# Designing a minibinder against a NUDIX hydrolase

The target is a NUDIX hydrolase from a Gemmatimonadaceae bacterium, possibly one domain of the protein. The site spans a glutamate-rich helix, neighbouring loops and several strands.

Target sequence: MSDRHPGADEPPRHVVAVLGLVSNERSEVLLLEGRHGWELPGGQVEEGESLLEALAREVFEETGVEIAVDRLAGVYTNRTAPARVVIAFHCHAIAGEPTPSVESPRVEWVAREAALERPARPATVDRLRELLAADRGVIYRAYDSDPYRPGASRRI

The starting binder has 66 residues, forming two helices and a tail loop: NEEERRARRKLRRFLRVLLIYLHRALRKSSDPGARAAIRRQIAIASPMLKAVLDAQEADGTDPRNF

A model of the two together, with the target as the first chain:
């Protein structure tokens, strides 16, 4: 917003977002096609929500799928303004069917072997690759946007 | 203003959930009259959600921008 700039006396602000790598019983992963191509389900954490509440809400609102969270899988920092922290989880589906919407005309279970072929945005491709490969530990990486410049990926 | 943005986020959330349940109801219904009624409700709610999304994009508050 052009009307508000943080001053020296205000705490820094970061947008916090959550993402889910949601698997089903066939080990397929849930992807949705939005205006920027295929993406993982997720969104911004609202005031008053825990990270897990926000994730369950966003996945349901975007896809109609209900989830259980299995573990923390990744933490990402986008250093380009507005600053963002993106927290990614491994999840599994417990109910519901993928449901297309106005903002996501396709919402699909995609075989893991084919999932990386779907996204167009490099940041999404990098996160999906890392999250698919994350069998333990937490992936940790900073990056810049506009243009996309990935930092080193670390498992911690 | 901030009050308007908060109201848009609440309306967006409400409409997203409403449309999920309308589509579930449509999938479960076989009665032609019920299906027509559900389709009419979807036809009203979908453009409302689109308008909210367009307003958020114009205001630079698109929540998928991360």
């Amino acid at each position: 917003m052009s009307d508000r700039h943080p001053g020296a006396d205000e705490p820094p602000r970061h947008v916090v977002a959550v993402l889910g790598l949601v698997s089903n019983e066939r080990s397929e992963v849930l992807l949705l096609e939005g205006r920027h191509g295929w993406e993982l389900p997720g969104g911004q954490v609202e005031e008053g929500e825990s990270l897990l509440e926000a994730l369950a809400r966003e996945v349901f609102e975007e896809t109609g799928v209900e989830i259980a969270v299995d573990r923390l899988a990744g933490v990402y920092t986008n250093r380009t303004a507005p600053a963002r922290v993106v927290i990614a989880f491994h999840c599994h589906a417990i109910a519901g069917e993928p449901t297309p919407s106005v903002e996501s005309p396709r919402v699909e279970w995609v075989a893991r072997e084919a999932a990386l072929e779907r996204p167009a945005r490099p940041a999404t491709v990098d996160r999906l690759r890392e999250l698919l490969a994350a069998d333990r530990g937490v992936i940790y990486r900073a990056y810049d946007s506009d243009p996309y410049r990935p930092g080193a990926s670390r498992r911690i | 203003n901030e009050e308007e943005r908060r109201a848009r986020r609440k309306l967006r959330r409400f409409l997203r959930v409403l449309l999920i349940y309308l589509h579930r109801a449509l999938r479960k219904s076989s009665d032609p009259g019920a299906r027509a009624a559900i389709r009419r409700q979807i036809a009203i709610a979908s453009p409302m959600l689109k308008a909210v999304l367009d307003a958020q994009e114009a205001d630079g508050t698109d929540p998928r921008n991360f």

All structures and outcomes here are computed, with no measurement behind them. Each variant makes substitutions in the incumbent, the best binder so far, and is compared with it.

## The helices and the tail

Q: What follows from R to P at position 13, R to N at position 16 and R to L at position 24?

A: The variant is predicted to be strongly damaging. These helix 1 arginines lose their salt bridges to target glutamates, including E61 and E66, although binder N16 hydrogen-bonds to target E103. Lost charge pairing and a helix-distorting proline could both contribute.

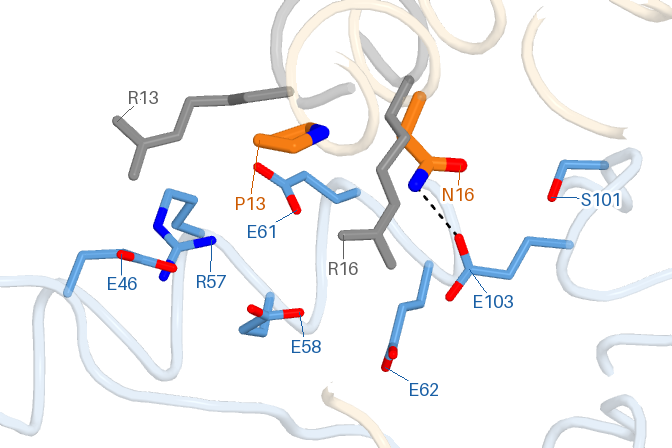
Binder R13 to P and R16 to N near target E58, E61, E62 and E103, with old side chains gray, new ones orange and target residues blue. Throughout, dashed lines are the polar contacts of just the one model drawn; the description keeps to bonds found in a majority of the models.

Q: How does R to Q at position 5 fare with L to P at position 53?

A: Together they are predicted to be strongly damaging. Binder position 5 makes no lasting contact either way. Proline 53 gives up leucine's packing against target E103 and probably disturbs helix 2.

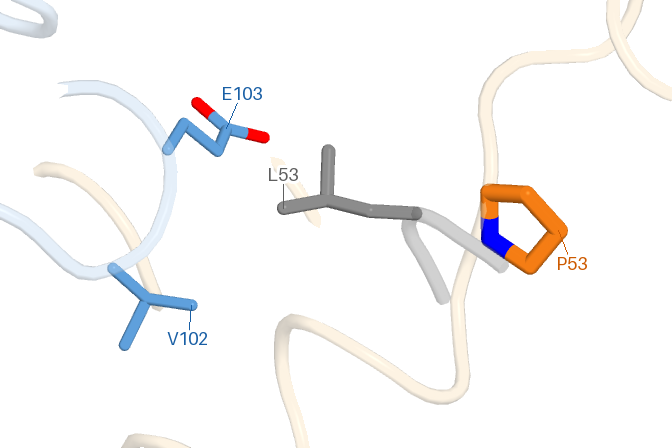
Binder L53 to P beside target V102 and E103.

Q: What about R to Y at position 27, L to F at position 49 and F to Y at position 66?

A: This combination is predicted to be strongly damaging. The incumbent's L49 rests on target V102, and its F66 among target A17, L19 and V86. The variant has no reliable placement, so contacts cannot explain the result.

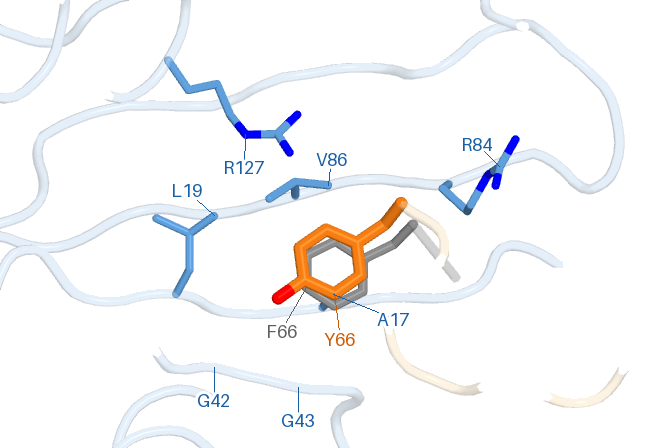
Binder F66 to Y among target A17, L19, R84 and V86.

Q: What comes of R to Y at position 16 with P to E at position 63?

A: The pair is predicted to be strongly damaging. Binder Y16 packs against target E61 and S101 but cannot replace arginine's salt bridges. In the tail, E63 brings negative charge near target E46 and E58. Both plausibly suit this acidic surface poorly.

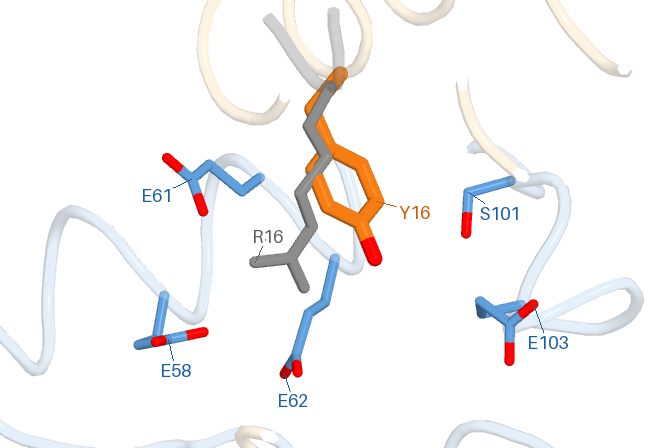
Binder R16 to Y near target E58, E61, E62 and E103.

Q: How do L to V at position 49 and F to Y at position 66 perform?

A: They are predicted to be damaging. Binder V49 touches target E103 instead of V102. Binder Y66 keeps most of phenylalanine's contacts but loses target G43, and its hydroxyl may fit poorly among nonpolar neighbours.

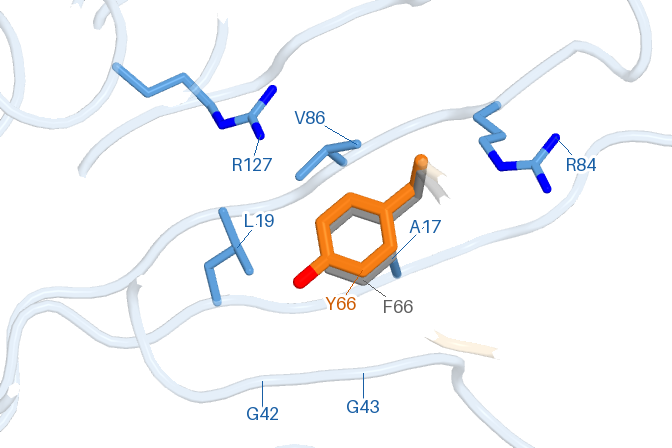
Binder F66 to Y beside target A17, L19, G43 and V86.

Q: What is the effect of L to I at position 19 and I to V at position 20?

A: The pair is predicted to be advantageous and becomes the incumbent. Binder I19 grazes target P100 and S101, while the smaller V20 keeps target F60 and G64 but releases T99. Binder V17 and R27 gain packing on target E61 and E97, suggesting that helix 1 settles more snugly.

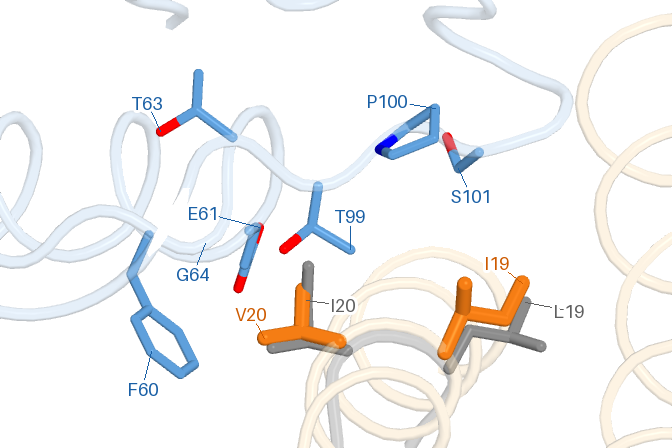
Binder L19 to I and I20 to V near target F60, G64, T99 and S101.

## The tail and the acidic surface

Q: What happens with L to R at position 49 and R to N at position 64?

A: The variant is predicted to be strongly damaging. Binder R49 trades packing on target V102 for a salt bridge to E103. The shorter, neutral N64 loses arginine's salt bridges to target E39 and E62 and its hydrogen bonds to the L40 and G42 backbone, probably loosening the tail.

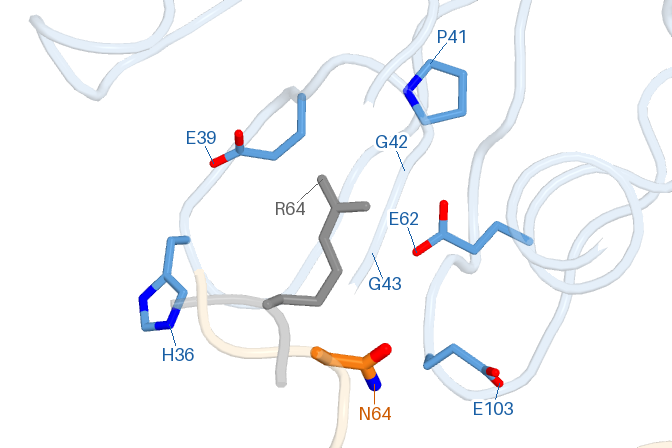
Binder R64 to N near target E39, G42 and E62.

Q: What about V to I at position 20, E to D at position 57 and R to P at position 64?

A: These are predicted to be damaging. Binder I20 regains target T99, and D57 preserves the salt bridge to target R35. Binder P64 instead lies against target P82 and R84, abandoning arginine's polar network, which is the likeliest cost.

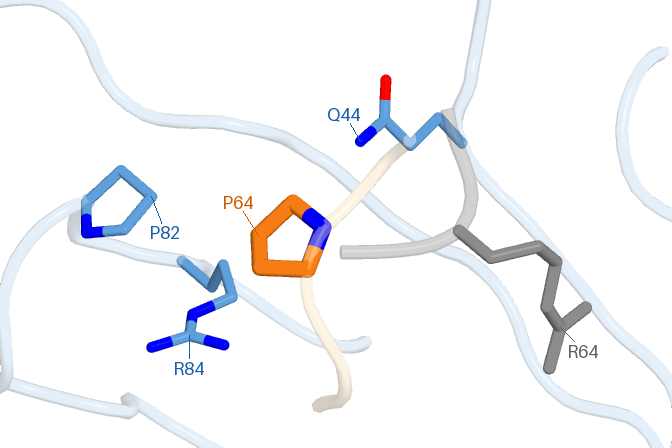
Binder R64 to P near target Q44, P82 and R84, with the old binder overlaid on the new pose.

Q: How does R to Y at position 13 fare with L to N at position 53?

A: This pairing is predicted to be damaging. Binder Y13 still packs against target R57 and E61, while N53 adds a hydrogen bond to target E103. Binder V17 and D54 lose contacts, but no clear cause emerges.

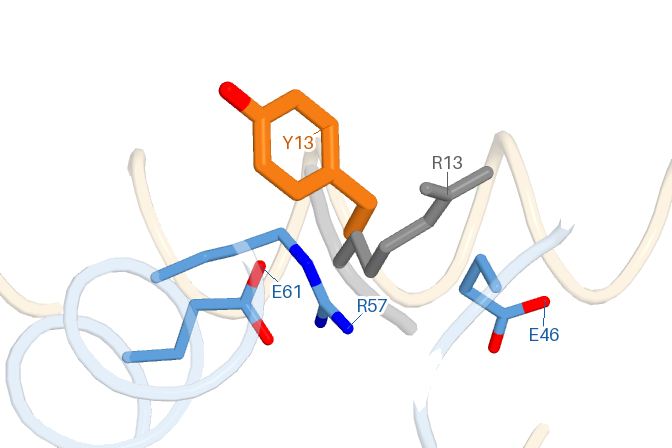
Binder R13 to Y beside target E46, R57 and E61.

Q: And R to Q at position 13 with K to P at position 50?

A: The substitutions are predicted to be strongly damaging. Both positions keep their packing, but binder L53 and D54 lose target E103 and R35. Proline lacks the backbone hydrogen a helix needs and may distort helix 2.

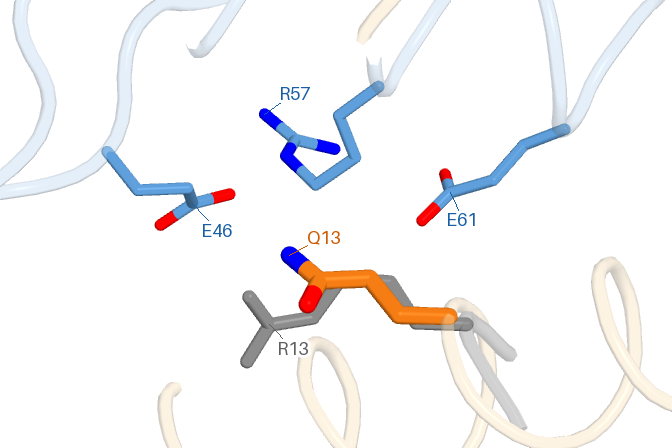
Binder R13 to Q beside target E46, R57 and E61.

Q: What do S to N at position 46 and N to D at position 65 bring?

A: They are predicted to be advantageous, and both enter the incumbent. Where serine only brushes target V102, binder N46 packs against it and hydrogen-bonds to its backbone. Binder D65 keeps a backbone hydrogen bond to target R84 and adds a salt bridge. Either gain could be responsible.

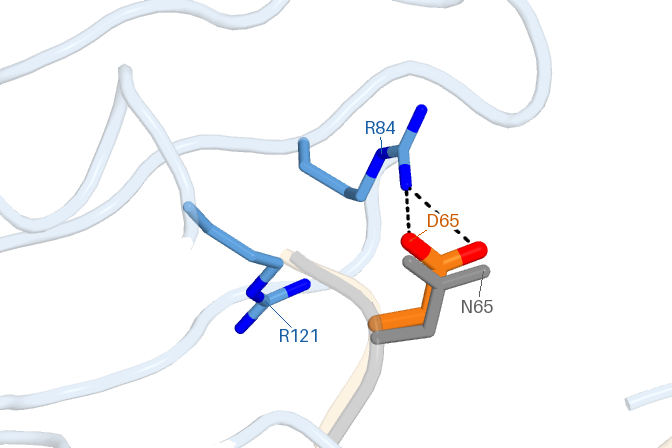
Binder N65 to D near target R84 and R121.

Q: What results from L to F at position 49 and D to R at position 65?

A: The result is predicted to be strongly damaging. Binder F49 spreads across target V102 and E103, while N46 loses its hydrogen bond. Binder R65 loses hold of target R84, as expected between like charges.

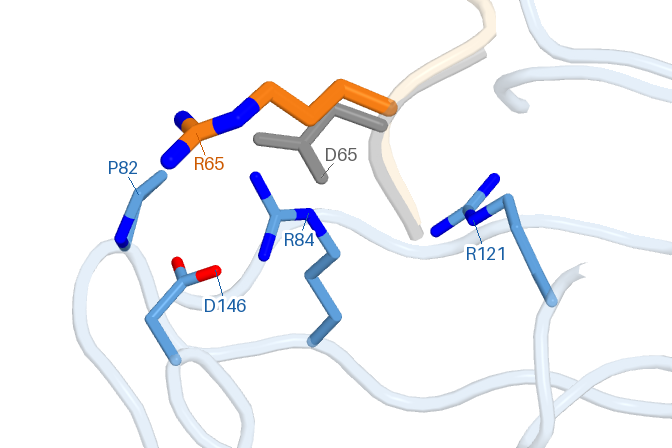
Binder D65 to R near target R84 and R121.

## The helix faces

Q: How do V to N at position 17 and K to V at position 50 perform?

A: They are predicted to be strongly damaging. Binder N17 replaces packing on target E61 with a hydrogen bond, and V50 still touches target V102. Binder R13 and V20 lose some packing, perhaps because helix 1 shifts.

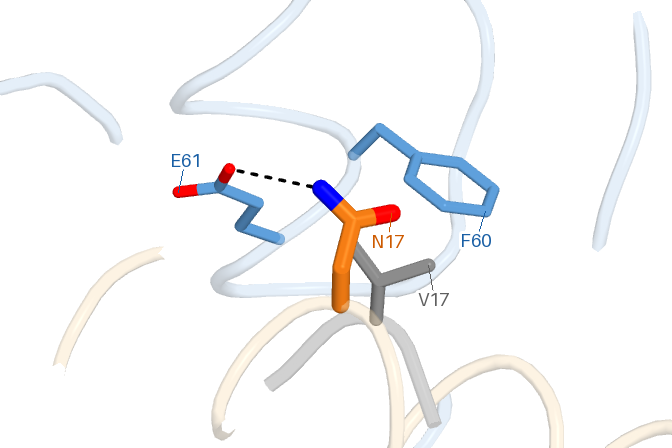
Binder V17 to N beside target F60 and E61.

Q: What follows from R to N at position 12 and I to Q at position 19?

A: This variant is predicted to be strongly damaging. Binder N12 loses the salt bridge to target E103. Binder Q19 still meets target S101, but is polar where isoleucine is hydrophobic. Their separate costs are unknown.

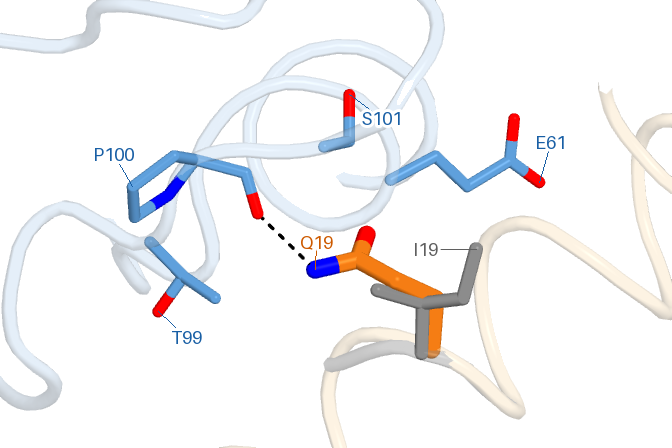
Binder I19 to Q near target T99, P100 and S101.

Q: What about E to K at position 2 with R to M at position 12?

A: The pair is predicted to be tolerated, with no clear change, so the incumbent stays. Binder position 2 remains out of contact. Binder M12 loses the bridge to target E103, while R9 gains one to target E46. The position 12 bridge thus looks dispensable here, and may not explain the previous variant.

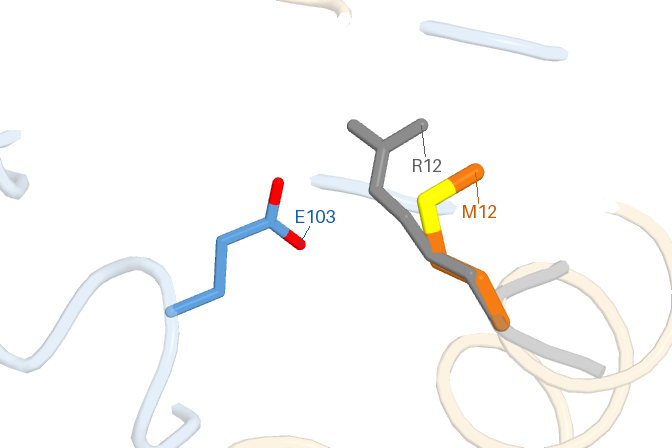
Binder R12 to M near target E103.

Q: What comes of R to S at position 13, P to A at position 47 and E to Y at position 57?

A: The trio is predicted to be advantageous and becomes the incumbent. Binder S13 hydrogen-bonds to target E61, giving up arginine's salt bridges but also its like-charge encounter with target R57. Binder R9 takes over target E46. Binder Y57 packs against target R35 without glutamate's salt bridge. Binder A47 makes no lasting contact but may steady helix 2. No substitution can be credited alone.

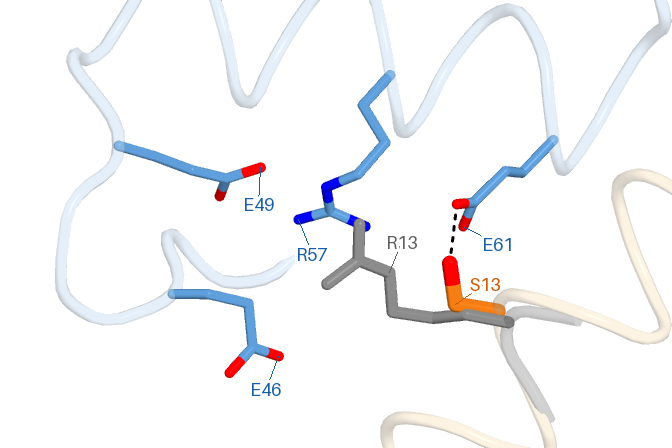
Binder R13 to S near target E46, R57 and E61.

Q: How do R to E at position 12, R to Y at position 27 and L to R at position 49 fare?

A: They are predicted to be strongly damaging. Binder E12 faces the like-charged target E103, and Y27 loses target E97 and T99. Binder R49 keeps target V102 and forms a salt bridge to E103, apparently too little compensation.

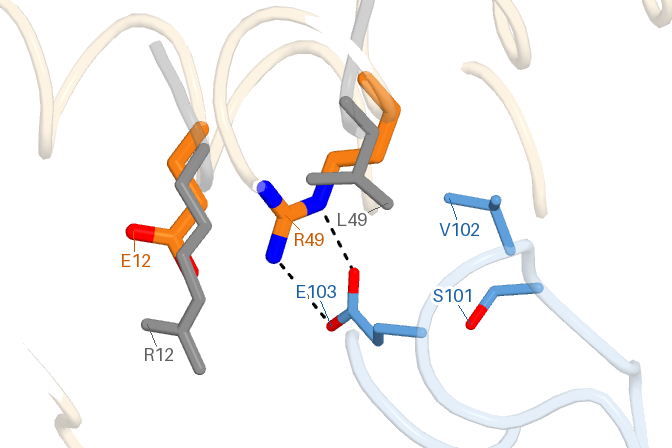
Binder R12 to E and L49 to R near target S101, V102 and E103.

## The whole interface

The best design carries S13, I19, V20, N46, A47, Y57 and D65. It is predicted to be far better than the start, with a confidently modelled interface.

Its sequence: NEEERRARRKLRSFLRVLIVYLHRALRKSSDPGARAAIRRQIAIANAMLKAVLDAQYADGTDPRDF

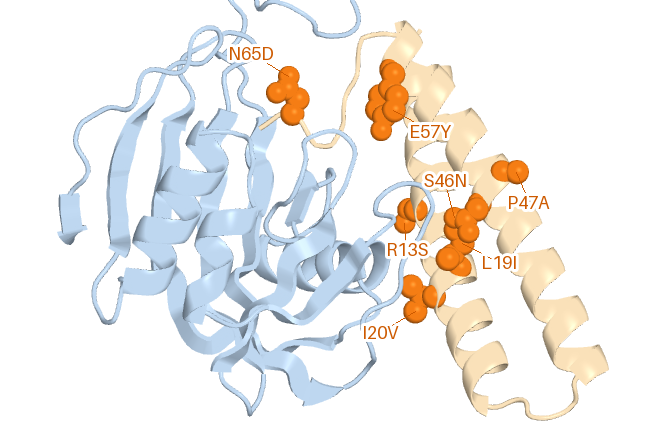
The final complex, with the target pale blue, the binder pale orange and side chains that differ from the start as orange spheres.

Because substitutions come in groups, preferences at single positions are inferences. The predictions favor binder arginines at 16, 24 and 64 facing target glutamates, and aspartate at 65 facing target R84. They favor compact hydrophobic residues at binder 17, 19 and 20 along target E61, S101 and F60, with leucines at 49 and 53 against target V102 and E103. Binder N46 suits the target V102 backbone, a small polar residue fits at 13, and F66 fills the nonpolar patch around target A17, L19 and V86.

They disfavor new prolines within the helices, acidic residues near target glutamates, positive charge at binder 65, and replacing binder L49, even when that gains a salt bridge.